Changing a nanobody residue by residue against a Geminocystis LprI-like protein

The target is the lysozyme inhibitor LprI-like N-terminal domain-containing protein from Geminocystis.

Target sequence: MKMKESEAIEILNNRLKEVINKINLSLDLEGQNLLKKSQLTWIDYAQAKCELMADKFRGGTHQGLAYGYCFIEEQVNRIKELIAIENDHNNL

Starting nanobody, numbered sequentially along the chain: QVQLVESGGGLVQAEGSLRLSCLVSGDTDFGFQVGWYRQAPGKQREFVARIVLGDITDYADSVRGRFTISKDNSKKTLYLQMGSLQPEDTAVYYCRLLGRREYWGQGTQVTVSS

Predicted starting complex, target first:
């Protein structure tokens, strides 16, 4: 059964929230502020990247689909990046 | 078709509180970023607050500590709890959804009297 894109985005957002919360538990206030800044910068970058990736379908029916797939991939990659950052900090 | 409808504006005395709501109807875009902007007469529209993926919140310096943005995914509603309101907060408040497309609501007027 193929999941709707909106459902996938919601599931991945909940996973992202859980990962961010877990990392925050191991950080002091300054570290938490850096993580927040990193997340805000990441969303602006991901938005712009996916607009660019979808632009080859500008005005067509596939533009929204291309954007959606791009953003799902960015969510997955960001979750992996955050887990890697957490693991790296724990190995010091 | 995505539509945004704001409500909850009105006239309130300084130091008062209001809660704005924004009902999102239709299919929700991916890359969900939602927020509030405001425009006072004769001024440019300015950022107030947003929620981005991971449920991280971001606030304009002018409202930090006084306003709280939140959302209820089950009701598809975005909220702005505004406290310690000042006359300078008087503006039309707009809900914005930024995903595959940019969507704006029609706005709700907030007027803070001294």

Nothing here is measured: every structure and every effect on binding is a model's prediction.

1. The first mutant changes D to E at position 58, in CDR2. Per the model, this probably does not alter affinity for the target. Both side chains rest against the target's L40, and the extra methylene finds no new partner. The starting design remains the baseline.

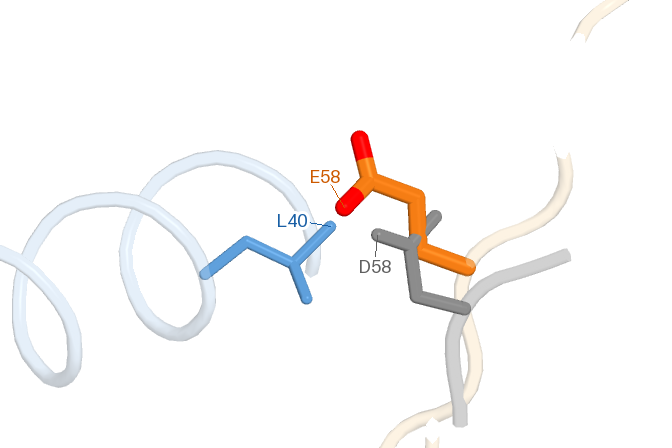
D to E at position 58 beside the target's L40, with the old side chain gray, the new one orange and target residues blue. Each close-up shows one of several predicted models, with close polar atoms joined by dashes; some don't hold up in repeat predictions, and the text doesn't count them.

2. The bottom line on I to V at position 56, in CDR2, is improved predicted binding. Valine keeps isoleucine's contacts with the target's K36, Q39 and L40, so the smaller side chain may simply fit more easily. Elsewhere, the binder's R100 leaves the target's Y67, and its D29 comes near the target's similarly charged E10. The mutant becomes the baseline.

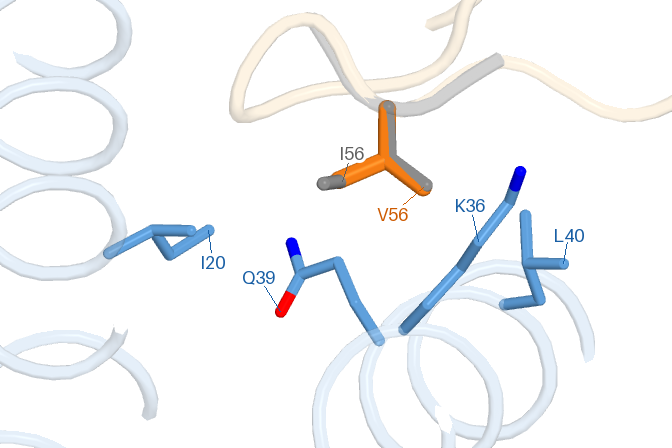
I to V at position 56, with the target's I20, K36, Q39 and L40.

3. With V to R at position 56, predicted binding comes out far weaker than for the baseline. The model cannot place this mutant reliably, so its contacts are unknown. A long, positive side chain plausibly suits neither the space valine occupies nor the charge of the target's K36. Valine stays.

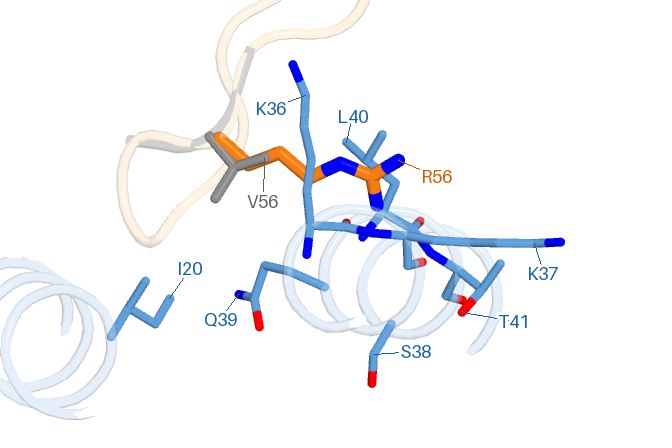
V to R at position 56, laid onto the earlier design's pose, with the target's I20 and K36 through T41.

4. Changing D to S at position 29, in CDR1, is expected to make the nanobody a stronger binder. Aspartate puts a negative charge near the target's E10, whereas small, neutral serine only grazes that residue. Relief of repulsion, without added bulk, is a likely explanation. S29 joins V56 in the baseline.

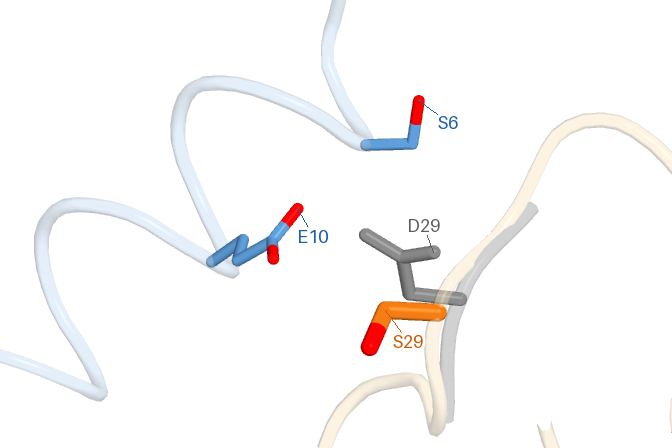
D to S at position 29, with the target's S6 and E10.

5. For S to K at position 29, the computed outcome against the baseline is strongly negative for binding. Lysine lies against the target's E10 but forms no salt bridge, despite the opposite charges. The contacts do not explain so large a loss, though burying a long, charged side chain may be costly. Serine is retained.

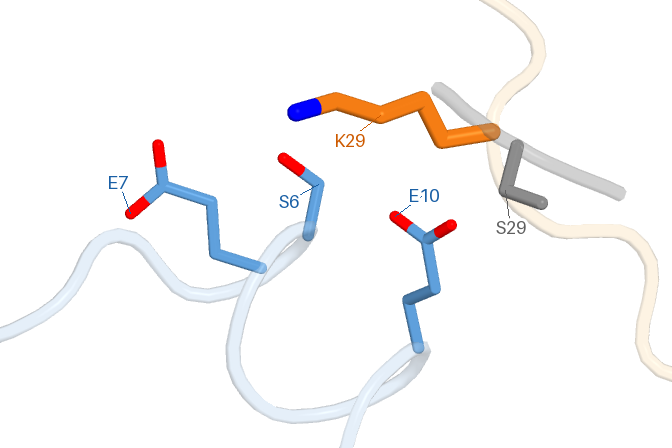
S to K at position 29, with the target's S6, E7 and E10.

6. With L to M at position 53, in CDR2, the modelled interaction suffers. Leucine nestles among the target's N13, W42, I43, F71 and Q75, and its backbone hydrogen-bonds to Q39. Methionine preserves all of this except the contact with F71. Branched leucine probably fills this largely hydrophobic site better than a flexible, unbranched chain, and it stays.

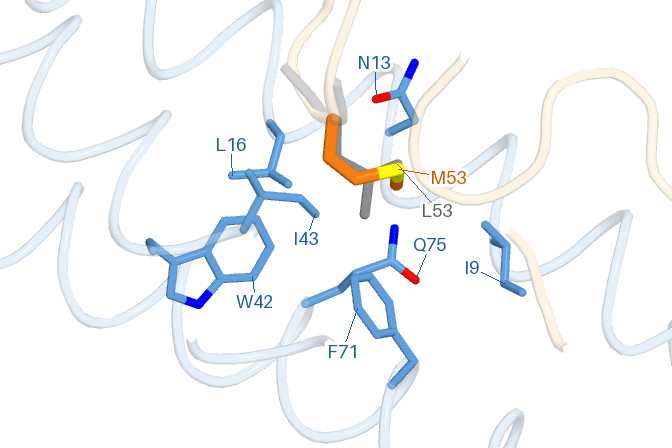
L to M at position 53, with target residues including N13, W42, I43, F71 and Q75.

7. Per the model, G to V at position 54, in CDR2, probably lowers affinity sharply. Glycine's backbone hydrogen bond to the target's N13 gives way to valine contacts with L16, K17 and I20. The binder's F30 gains the target's I9, but its L53 loses Q75, its D55 loses a hydrogen bond to N13, and its D27 loses a salt bridge to K4. The added bulk seems to displace the loop, so glycine is kept.

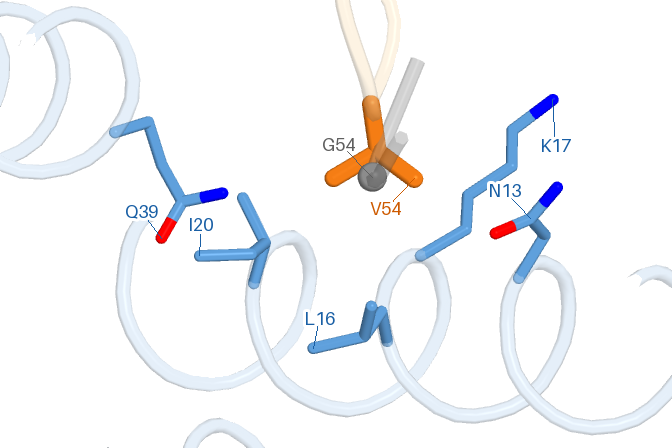
G to V at position 54, with the target's N13, L16, K17, I20 and Q39.

8. For G to R at position 99, in CDR3, the bottom line is better predicted binding. Glycine only brushes the target's Y67, while arginine stretches along E5, S6 and I9 and forms a salt bridge with E5. The binder's F32 also gains the target's G68, and its L98 gains Y67. These additions apparently outweigh the loss of the bridge from the binder's D27 to the target's K4. R99 enters the baseline.

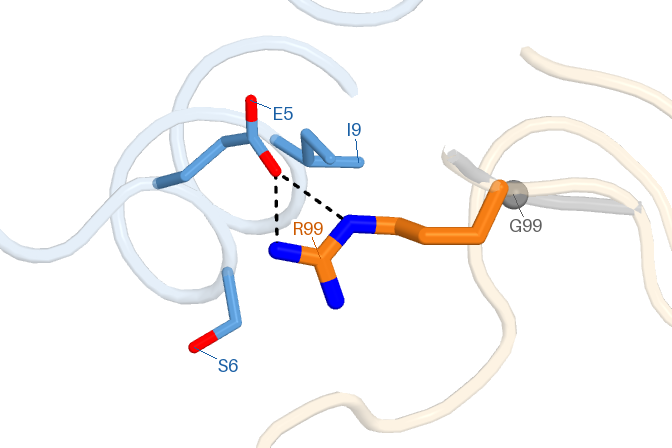
G to R at position 99, with the target's E5, S6 and I9.

9. With V to L at position 56, computed binding comes out far weaker than for the baseline. No trustworthy complex emerges to compare with valine's fit against the target's K36, Q39 and L40. Leucine is uncharged and the same size as the tolerated isoleucine, so shape may matter: valine and isoleucine branch at the beta carbon, unlike leucine and arginine. V56 remains.

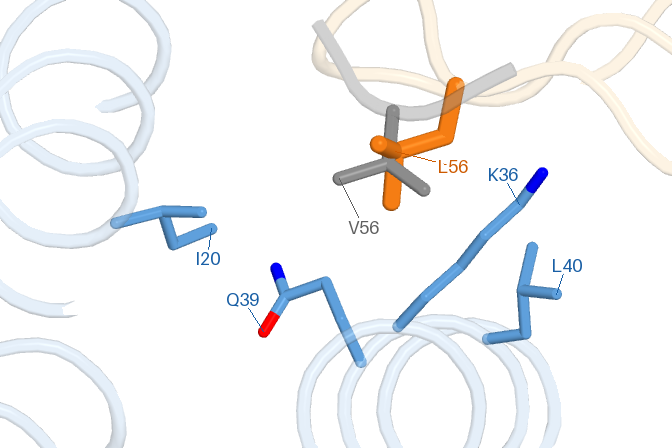
V to L at position 56, with the target's I20, K36, Q39 and L40.

10. Swapping R to N at position 50, in CDR2, is predicted to leave a much weaker binder. Arginine forms a salt bridge with the target's D44, while short, neutral asparagine finds no lasting partner. The binder's Q33 gains the target's I43, but its F32 loses G68 and its framework R64 approaches the positive K36. The missing bridge is the likeliest cause, and arginine stays.

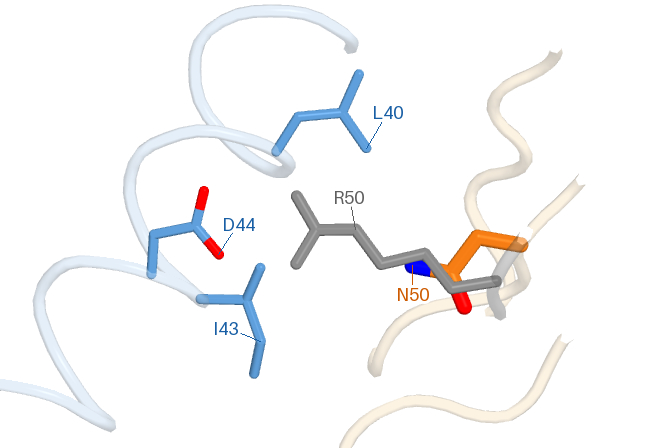
R to N at position 50, with the target's L40, I43 and D44.

11. For L to M at position 98, in CDR3, the computed outcome is essentially flat for binding. Leucine touches the target's Q47 and Y67. Methionine keeps only Y67, while the binder's R100 picks up the target's E5. Either nonpolar side chain appears adequate, and the baseline keeps leucine.

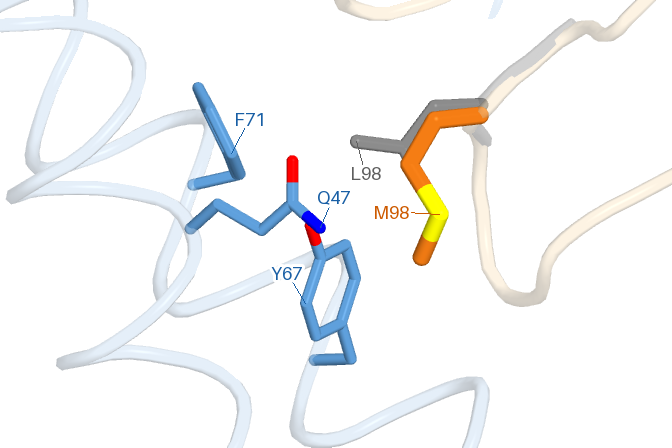
L to M at position 98, with the target's Q47, Y67 and F71.

12. When the change is L to K at position 98, the predicted interaction suffers. Lysine abandons the target's Q47 and Y67 for a salt bridge with E51. The binder's F32 trades the target's G68 for Q47, and its R100 gains Q63 and Y67. However, the binder's R99 loses its bridge to E5, and its T57 loses a backbone hydrogen bond to K36. The new charge pair seems to pull other contacts out of place, and leucine is retained.

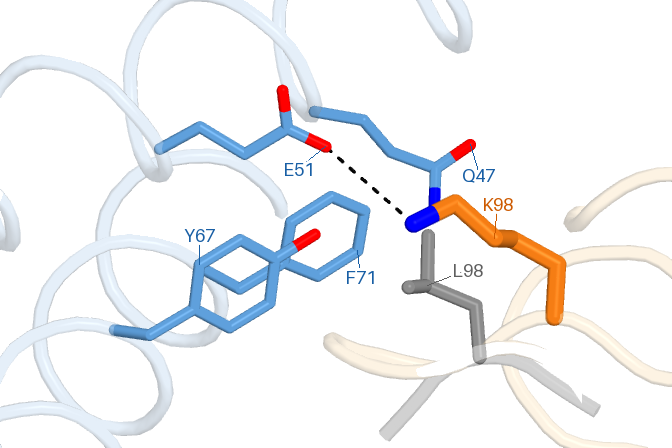
L to K at position 98, with the target's Q47, E51, Y67 and F71.

13. Per the model, F to Y at position 32, in CDR1, probably leaves affinity about the same. Phenylalanine sits among the target's I9, Y67, G68, F71 and I72. Tyrosine loses G68 and I72, and the binder's L98 slips off Y67. The ring's remaining contacts may suffice, but the hydroxyl brings no evident benefit. Phenylalanine stays.

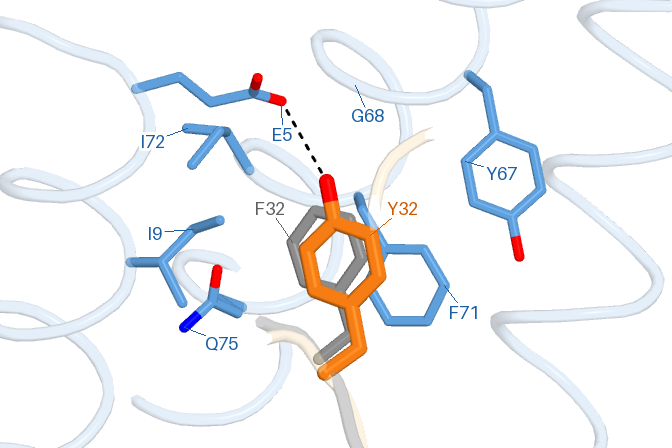
F to Y at position 32, with target residues including I9, Y67, G68, F71 and I72.

14. The bottom line on D to E at position 58, now in a baseline carrying S29, V56 and R99, is that predicted binding is unaffected. Either acid again leans on the target's L40, suggesting that this contact tolerates both lengths. Aspartate remains.

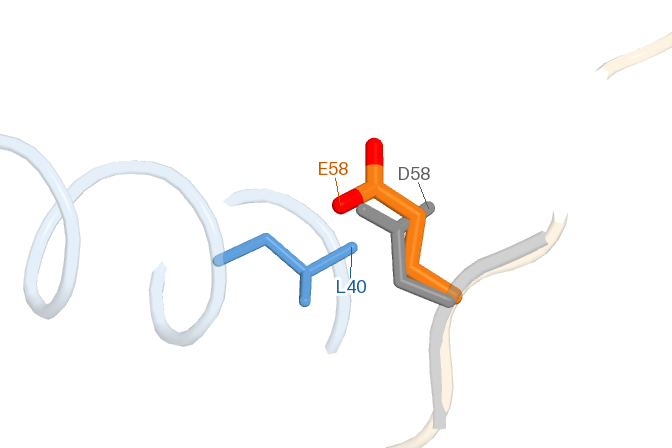
D to E at position 58 in the later baseline, with the target's L40.

15. With D to I at position 27, in CDR1, modelled binding comes out weaker than for the baseline. Aspartate just skims the target's S6, and isoleucine makes no consistent contact. So faint a contact hardly explains the loss, though an exposed loop position may prefer a polar residue. D27 is kept.

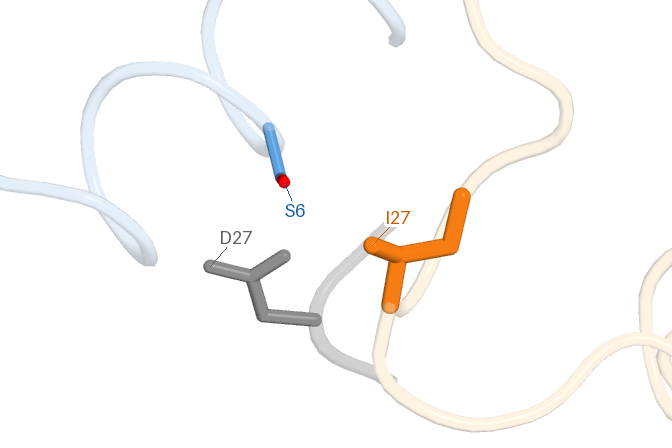
D to I at position 27, with the target's S6.

16. Changing D to V at position 55, in CDR2, is expected to leave a far weaker binder. Aspartate hydrogen-bonds to the target's N13 and lies against K17, with which it forms a salt bridge. Valine's side chain can make neither bond, which may be why the model finds no dependable placement for the mutant. Aspartate stays.

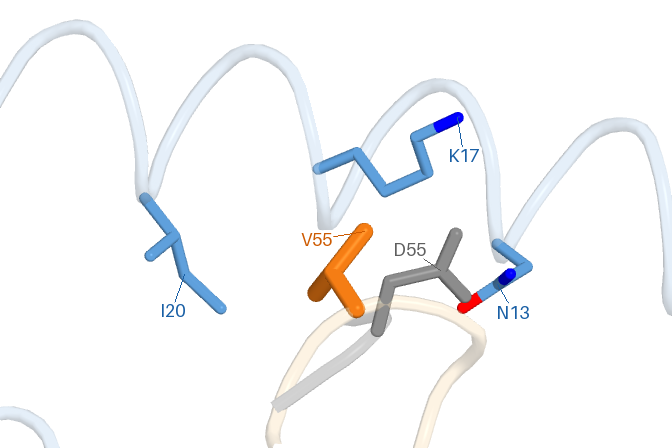
D to V at position 55, laid onto the earlier design's pose, with the target's N13, K17 and I20.

The best design overall is mutant 8, which combines D to S at position 29, I to V at position 56 and G to R at position 99. Its predicted binding is far better than that of the start, and its interface is modelled with confidence.

Final sequence: QVQLVESGGGLVQAEGSLRLSCLVSGDTSFGFQVGWYRQAPGKQREFVARIVLGDVTDYADSVRGRFTISKDNSKKTLYLQMGSLQPEDTAVYYCRLLRRREYWGQGTQVTVSS

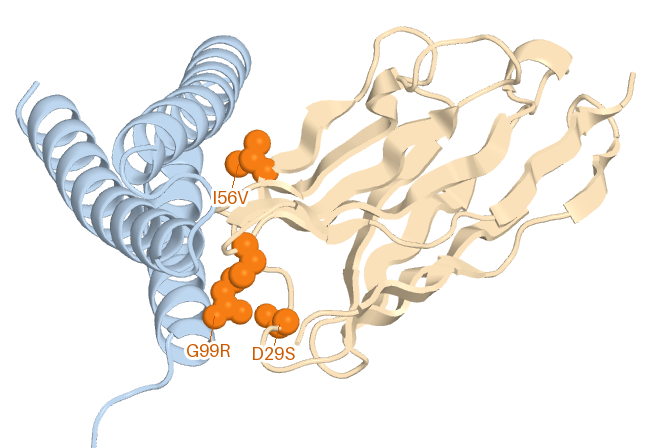
The final complex, with the target pale blue, the binder pale orange and side chains that differ from the start as orange spheres.

On this helical face of the target, the predictions favor a closely fitted CDR2. That means leucine at 53 against the target's W42, I43 and F71, glycine at 54 beside N13, and a small, beta-branched valine at 56 against K36, Q39 and L40. Charge pairs flank these residues, with the binder's R50 meeting the target's D44 and its D55 meeting K17.

In the other loops, the predictions favor arginine at 99 to reach the target's E5, a small neutral residue at 29 near E10, and aspartate over isoleucine at 27. There is latitude for F or Y at 32 and L or M at 98, both beside the target's Y67, and for D or E at 58.

They argue against bulk at 54, methionine at 53, leucine or arginine at 56, lysine at 29 or 98, and removing the charge at 50 or 55. A new contact, even a salt bridge, can cost more than it gains if it disturbs those already in place.